The target is a 23S rRNA-associated protein from Rhodanobacteraceae, possibly just one domain of it, and the binder is a nanobody of 115 residues.

Target sequence: MALKPGHYRLLVWQEAMRLVRQVYLVTDGMPGKERYGLQSQIRRAVTSIPSNIAEGAARGSKAEYMRFLQIARGSLMELDTQLLLGQDLGYLGYDDGLRSAMESVLVKLNGLISSKQTGGKRA

Starting nanobody: QVQLQESGGGLVQAGGSLRLSCAASGSPISSYQLTWYRQAPGKQREWVATMYINGGTMYASSVEGRFTLSRDNAKNTVYLQMNSLKPEDTAVYYCNLQLGRANYWGQGTQVTVSS

In silico complex, binder last:
């Protein structure tokens, strides 16, 4: 294992780490009754994003990297759904800064997944 | 009925500082998520910085390290301290308060940074 893992240089990983901090700030305002409910689910989804990017980057093949990037993107979609649920339930407000951060991560994930898909597929 | 009034904008040379104020009436600002946005002519509104209800702050990468949010609950006012200003910071700055579906905007204050 390297002392300075390569994923530390990935912009998408750095942005995902910042996104975790932001989501924790956002969800701190949710009612205590949701501590083990929606709040917990949101925090699990967001922490999975940088975790799966890092795990994919540590694997030795494009196919494995792709698989973990797709899992990270899935977690970002899960996060989006859960944040919308929080808004619908009145716990959370619309947050342009958070939406922008999520969009930036999504764009970078899609770019990486798209480039790996064309290089890794077989007929 | 929350009403917001921004002030403190103006013309400043690059490298200078301004402090914007957003005075609220009708409800305590401590109950809201507090956001500054900015908009240059012909461009989309850009998020600048947010203070969450718990007091934590996040900044856009273009302003982080140069801009600081604060609030004075006794004066019911939010501040944006802007240091090391650049010409690209030129915009109308808007204050926003949000709680769930409640969403309140000020009229904006112009900031112009000359080179």
């Amino acid at each position: 294992m390297a002392l300075k893992p390569g994923h530390y240089r990935l912009l998408v990983w750095q942005e995902a780490m910042r996104l975790v901090r932001q989501v924790y700030l956002v969800t701190d305002g949710m009612p205590g009754k949701e501590r083990y409910g929606l709040q917990s689910q949101i925090r699990r989804a967001v922490t999975s994003i940088p975790s799966n990017i890092a795990e994919g980057a540590a694997r030795g093949s494009k196919a494995e990297y792709m698989r973990f990037l797709q899992i990270a993107r899935g977690s970002l979609m899960e996060l989006d759904t859960q944040l919308l649920l929080g808004q619908d339930l009145g716990y959370l407000g619309y947050d342009d800064g958070l939406r922008s951060a999520m969009e930036s991560v999504l764009v970078k994930l899609n770019g990486l997944i798209s480039s790996k898909q064309t290089g890794g597929k077989r007929a | 009925q929350v009403q917001l009034q921004e002030s403190g904008g103006g013309l400043v040379q690059a490298g200078g500082s301004l402090r914007l104020s957003c005075a609220a009436s009708g409800s305590p600002i401590s109950s809201y998520q507090l956001t500054w946005y900015r908009q240059a002519p012909g461009k989309q509104r850009e998020w600048v910085a947010t203070m969450y209800i718990n007091g934590g702050t996040m900044y856009a990468s273009s302003v982080e390290g140069r801009f600081t949010l604060s609030r004075d609950n006794a004066k019911n006012t939010v501040y944006l301290q802007m240091n090391s200003l650049k010409p690209e910071d030129t915009a109308v700055y808007y204050c926003n308060l949000q709680l769930g579906r409640a969403n309140y905007w000020g009229q904006g204050t112009q900031v112009t940074v000359s080179s």

The site includes a helical stretch of the target from Arg18 to Asp28, the loop residue Gly29, and a second stretch from Gln87 to Gly97, whose middle forms a loop. The nanobody meets it with its binding loops, CDR1, CDR2 and CDR3, and part of its framework. Numbering is sequential along each chain and follows no antibody scheme.

Nothing here was measured: all structures and binding effects are computed predictions. Each round is compared with the baseline, the best design up to that point.

## Round 1: position 98

What happens with asparagine in place of Gln98, in the nanobody's CDR3? The model predicts a large gain, and this becomes the baseline. Like glutamine, asparagine rests against target Gly93 and Tyr94 and hydrogen-bonds to the Tyr94 backbone. Nearby, binder Leu99 now touches target Leu92. The shorter amide may let the loops sit closer, though so small a change in contacts hardly explains the size of the effect.

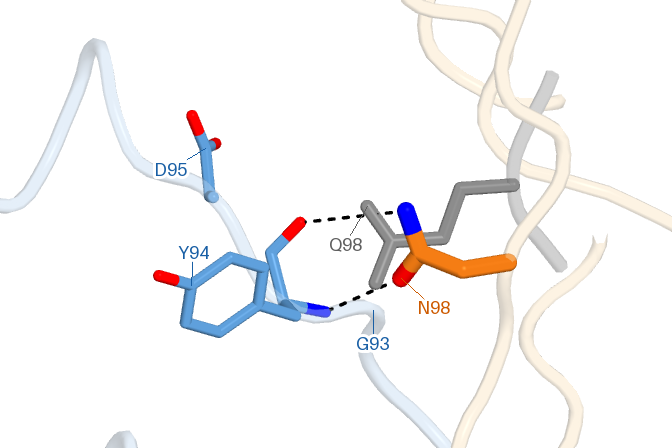
Asparagine in place of Gln98 near target Gly93, Tyr94 and Asp95, with the old side chain gray, the new one orange and the target blue. Here and below, any dashes link polar atoms that lie close in one sampled model; the text counts only contacts that most of the models share.

## Round 2: position 98 again

How does aspartate fare in place of Asn98? It is computed to be strongly unfavorable, so asparagine stays. The contacts with target Gly93 and Tyr94 are unchanged and offer no explanation. Aspartate has almost the same shape, which suggests that its charge is the problem, perhaps because target Asp95 and Asp96 lie close by.

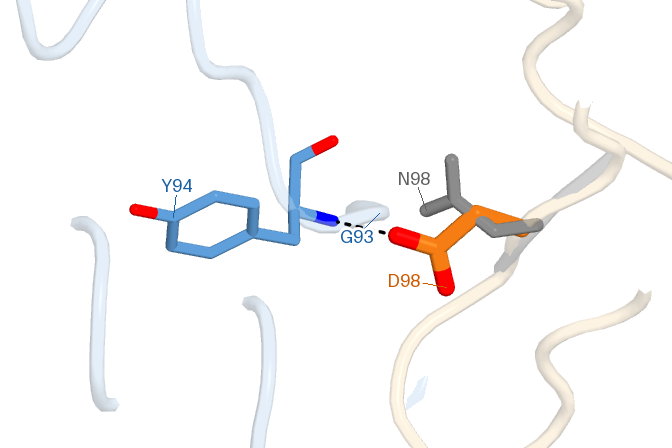
Aspartate in place of Asn98, beside target Gly93 and Tyr94.

## Round 3: position 99

What does tryptophan do in place of Leu99, in CDR3? The design is more likely to bind, by the model, and is carried forward. Leucine touched only target Leu92, whereas the broad indole ring also covers Gly29, Tyr91 and Gly93. Glycines leave backbone exposed for a flat ring to lie on. That coverage seems to outweigh losing binder Asn98's contact with target Gly93 and binder Arg101's salt bridge to target Asp88.

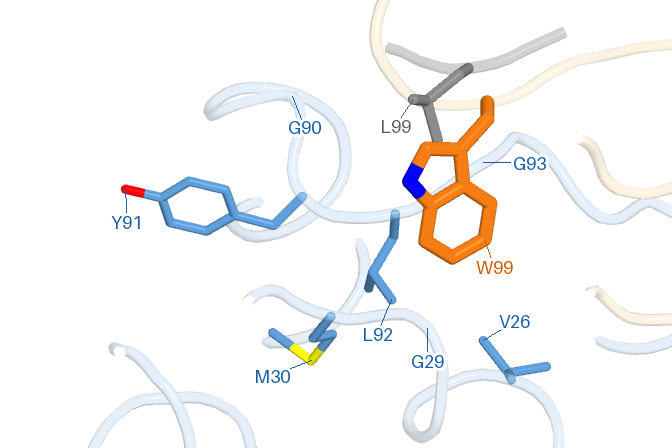
Tryptophan in place of Leu99, with target Gly29 and Gly90 through Gly93.

## Round 4: position 56

What follows from alanine in place of Gly56, in CDR2? The result is a predicted loss, and glycine stays. The added methyl turns a glancing contact with target Leu25 into a firmer one. However, binder Tyr52 loses its hydrogen bond to target Gln22, and binder Met58 and Glu64 both let go of target Arg18. Even a small side chain here may shift the loop.

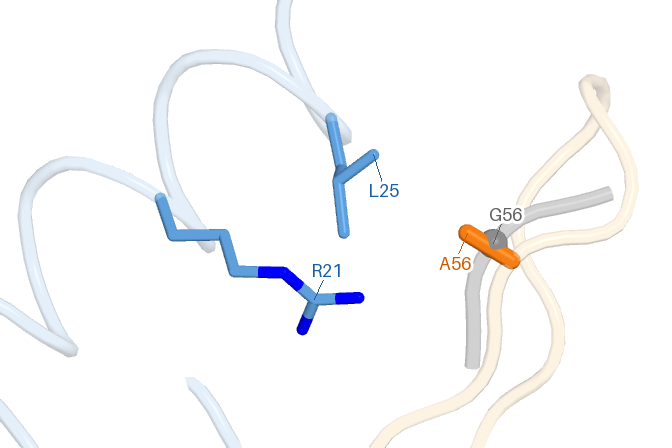
Alanine in place of Gly56, near target Arg21 and Leu25.

## Round 5: position 99 again

How does phenylalanine compare in place of Trp99? Predicted binding is about the same, and the baseline keeps tryptophan. The smaller ring still lies against target Gly29 and Tyr91 but gives up Leu92 and Gly93. Aromatic cover of the first pair may therefore be the useful part.

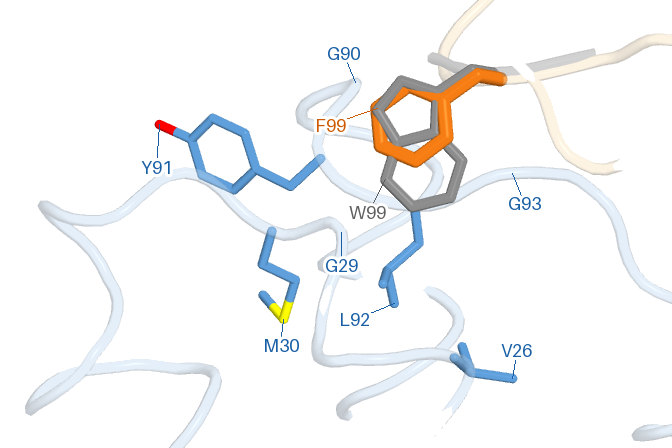
Phenylalanine in place of Trp99, with target Gly29, Tyr91, Leu92 and Gly93.

## Round 6: positions 52 and 59

What comes of phenylalanine in place of both Tyr52 and Tyr59, in CDR2? The pair is computed to be roughly neutral and is not adopted. Without its hydroxyl, residue 52 loses hydrogen bonds to target Gln22 and Asp95, though the ring still meets Leu25, Val26 and Asp95. Residue 59 loses its faint touch on target Arg18, as the contacts of binder Met58 and Glu64 with that arginine also disappear. Binder Thr50 gains a hydrogen bond to target Asp95, which may compensate.

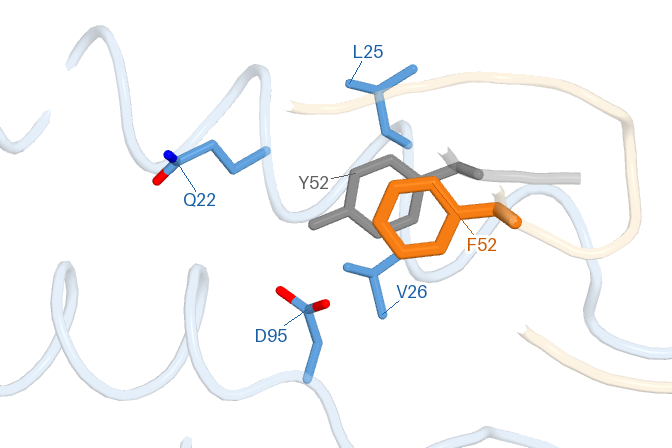
Phenylalanine in place of Tyr52, among target Gln22, Leu25, Val26 and Asp95.

## Round 7: position 56 again

What about leucine in place of Gly56? The model makes this design much less likely to bind, and it is set aside. Leucine settles against target Leu25, and binder Arg101 regains its salt bridge to target Asp88, but binder Tyr52 again loses its bond to target Gln22. Together with alanine, this suggests that the loop needs glycine's small size or backbone freedom.

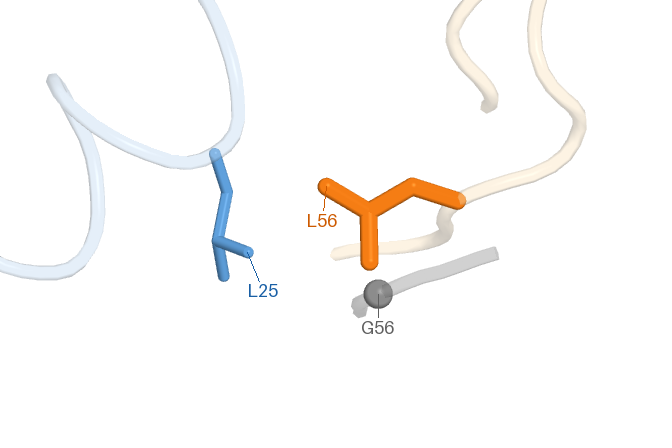
Leucine in place of Gly56, next to target Leu25.

## Round 8: positions 99 and 100

What is the effect of arginine in place of both Trp99 and Gly100, in CDR3? A large loss is predicted, leaving the baseline as it was. Arg99 finds no lasting partner where tryptophan covered target Gly29 and Tyr91 through Gly93. Arg100 touches target Gly90 and hydrogen-bonds to its backbone, but the backbone-to-backbone bond from Gly100 to target Leu92 is gone. Either mutation could be responsible.

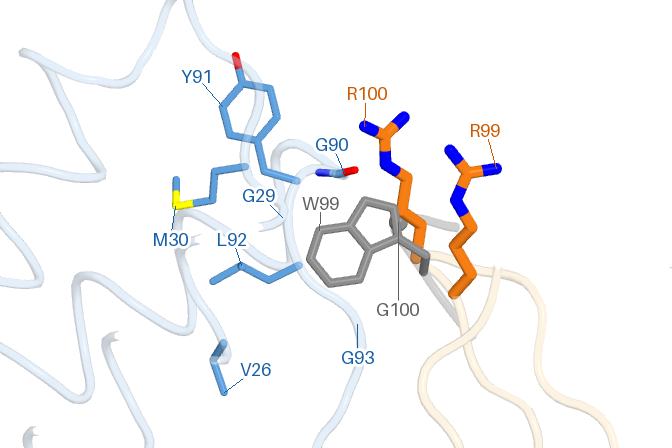
Arginine in place of Trp99 and Gly100, with target Gly29 and Gly90 through Gly93.

## Round 9: positions 52 and 57

How does CDR2 respond to asparagine in place of Tyr52 and tryptophan in place of Thr57? The combination is computed to be favorable, and both mutations enter the baseline. Residue 52 gives up target Gln22, Val26 and Asp95, stays against Leu25, and now hydrogen-bonds to the Leu25 backbone and to Asp28. Trp57 only grazes target Leu25, where threonine had no regular contact.

Elsewhere, binder Gln33 trades the backbone of target Tyr94 for that of Gly93 and bonds to Asp95, while binder Tyr37 shifts its bond to the backbone of target Asp96. The interface appears to resettle, and neither mutation can be credited alone.

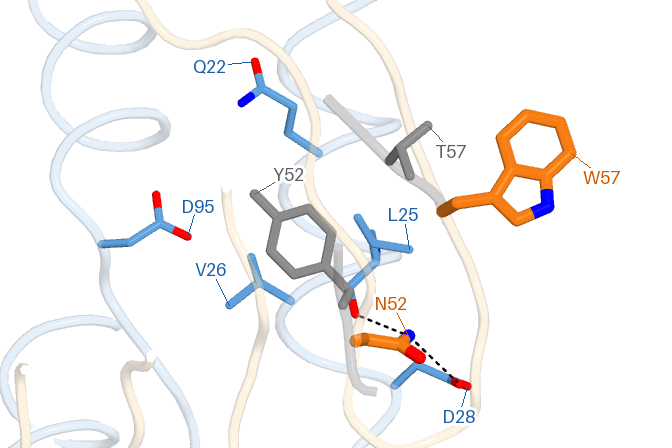
Asparagine in place of Tyr52 and tryptophan in place of Thr57, with target Gln22, Leu25, Val26, Asp28 and Asp95.

## Round 10: position 101

What happens with isoleucine in place of Arg101, in CDR3? It is computed to be strongly unfavorable and is dropped. In the current baseline, arginine forms a salt bridge with target Asp88, which a hydrocarbon side chain cannot do. The model finds no reliable placement for the variant, so blaming the lost charge pair is an inference.

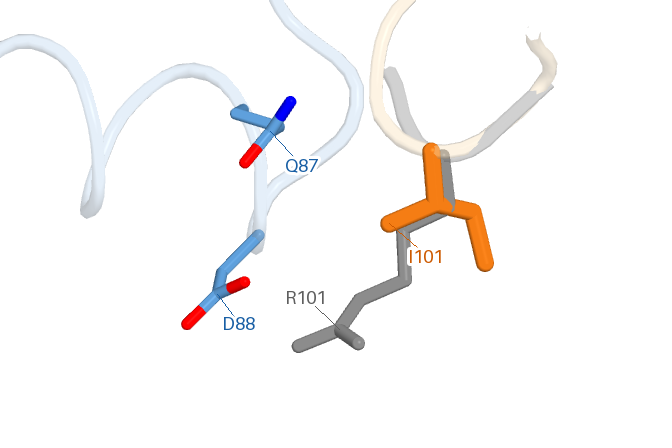
Isoleucine in place of Arg101, laid onto the earlier design's pose near target Gln87 and Asp88.

## Round 11: positions 54 and 56

What does leucine do in place of both Asn54 and Gly56, in CDR2? Binding becomes less likely, by the model, and neither is kept. Asn54 hydrogen-bonded to the side chain and backbone of target Asp28, whereas Leu54 merely leans on that residue. Leu56 brushes target Leu25 and Asp28. The earlier losses at position 56 make it a suspect, but this pair cannot separate the effects.

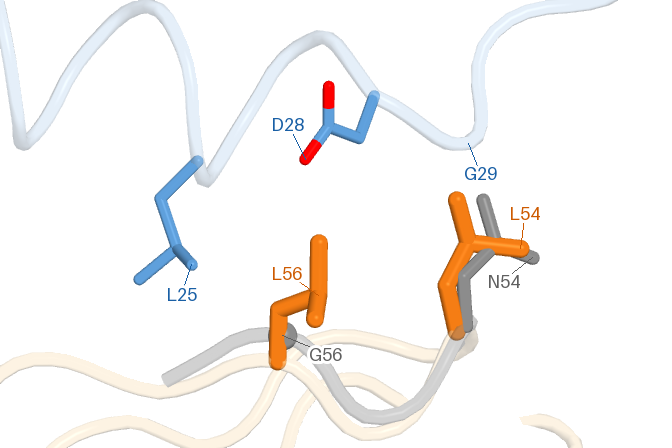
Leucine in place of Asn54 and Gly56, near target Leu25, Asp28 and Gly29.

## Round 12: position 54

How does isoleucine fare in place of Asn54? The prediction barely moves, and asparagine remains. Isoleucine touches target Asp28 without hydrogen bonding, and binder Asn52 loses its bond to Asp28 too. These bonds look dispensable, which adds to the suspicion that replacing Gly56 caused the previous round's loss.

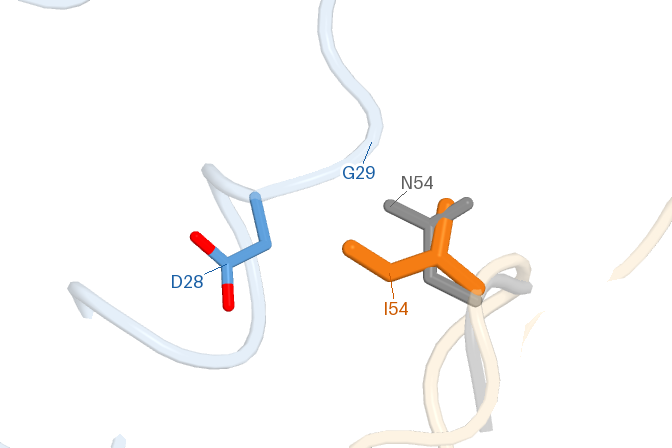
Isoleucine in place of Asn54, beside target Asp28 and Gly29.

## Round 13: positions 53 and 58

What follows from leucine in place of Ile53 and valine in place of Met58, both in CDR2? They bring a predicted loss and are discarded. Either residue at 53 just skims target Gly29. Methionine stretched along target Arg18, Arg21 and Gln22, while the shorter valine meets Gln22 and Leu25 and misses the arginines. Binder Tyr37 also slips off target Gly97. Lost reach at 58 is a plausible cause, though not an isolated one.

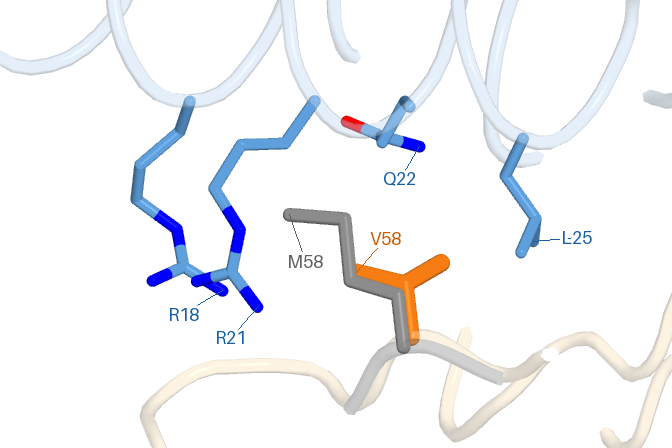
Valine in place of Met58, with target Arg18, Arg21, Gln22 and Leu25.

## Round 14: position 58

What about tryptophan in place of Met58? The model predicts a large loss, so methionine stays. With no dependable pose for the variant, its contacts are unknown. A slender, flexible chain can follow target Arg18, Arg21 and Gln22 along the helix, and a rigid indole may fit there poorly.

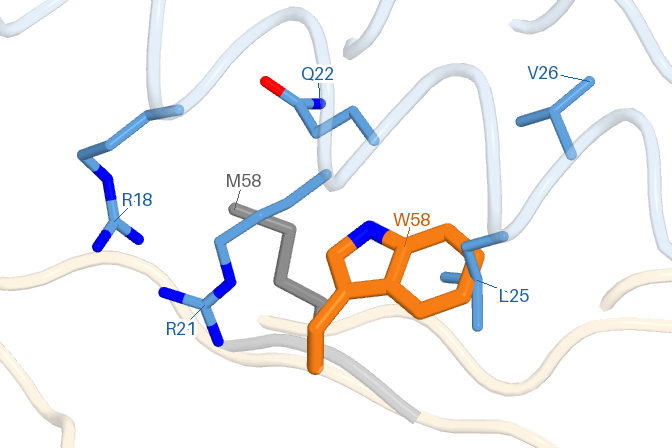
Tryptophan in place of Met58, laid onto the earlier design's pose near target Arg18, Arg21, Gln22 and Leu25.

## Round 15: position 54 again

What does arginine do in place of Asn54? Computed binding is essentially unchanged, as is the baseline. Arginine lies against target Asp28 and keeps the hydrogen bond to its backbone, but loses the one to its side chain and forms no salt bridge. Opposite charges placed side by side do not necessarily pair.

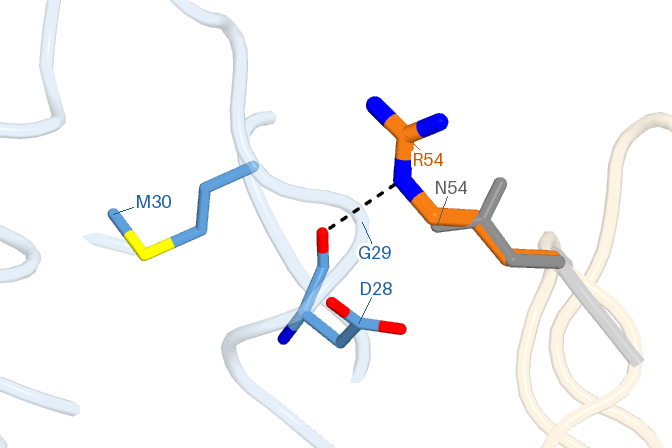
Arginine in place of Asn54, near target Asp28, Gly29 and Met30.

## Round 16: position 99 once more

How does serine compare in place of Trp99? The design is far less likely to bind, by the model, and tryptophan is retained. In this baseline the indole covers target Gly29, Tyr91 and Leu92 and hydrogen-bonds to the Gly90 backbone. The variant cannot be placed with confidence, but serine is presumably too small to supply the cover that either aromatic ring gave.

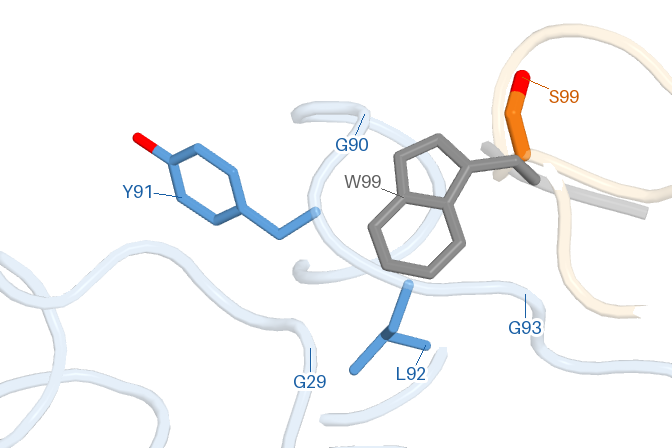
Serine in place of Trp99, with target Gly29 and Gly90 through Gly93.

## Round 17: positions 101 and 103

What comes of asparagine in place of Arg101 and serine in place of Asn103, in CDR3? The pair is computed to be strongly unfavorable and is not kept. The salt bridge to target Asp88 gives way to faint contact with Gln87 and Asp88, and binder Gln33 loses its bonds to target Gly93 and Asp95. Residue 103 has no stable target contact before or after. Along with the isoleucine result, this points toward the missing arginine.

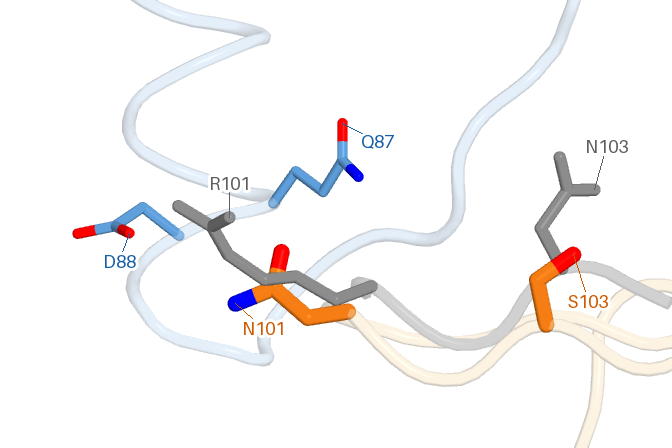
Asparagine in place of Arg101 and serine in place of Asn103, with target Gln87 and Asp88.

## The resulting design

The best design overall comes from round 9 and carries Asn52, Trp57, Asn98 and Trp99. It is predicted to be far more likely to bind than the start, and its interface is modelled with confidence.

Final nanobody: QVQLQESGGGLVQAGGSLRLSCAASGSPISSYQLTWYRQAPGKQREWVATMNINGGWMYASSVEGRFTLSRDNAKNTVYLQMNSLKPEDTAVYYCNLNWGRANYWGQGTQVTVSS

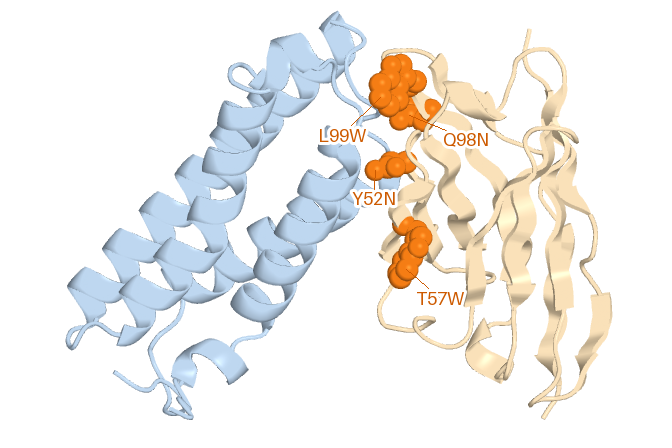
The whole final complex, with the target pale blue, the binder pale orange and the side chains that differ from the start as orange spheres.

## What this target wants

In the binder's CDR3, the predictions favor a short, neutral amide at 98, an aromatic ring at 99 over target Gly29 and Tyr91, and arginine at 101 facing target Asp88. Gly100 bonds to the target's Leu92 backbone, though it was never changed alone.

In CDR2, they favor glycine at 56, methionine at 58 along the target helix, and Asn52 together with Trp57. Position 54 tolerates asparagine, isoleucine or arginine. Binder Gln33, Tyr37 and Trp47 hold the target's Gly93 to Gly97 stretch, and binder Glu64 pairs with target Arg18, but these positions went untested.

The predictions argue against a negative charge at 98, a small polar residue at 99, paired arginines at 99 and 100, an uncharged residue at 101, an added side chain at 56, and a bulky ring at 58.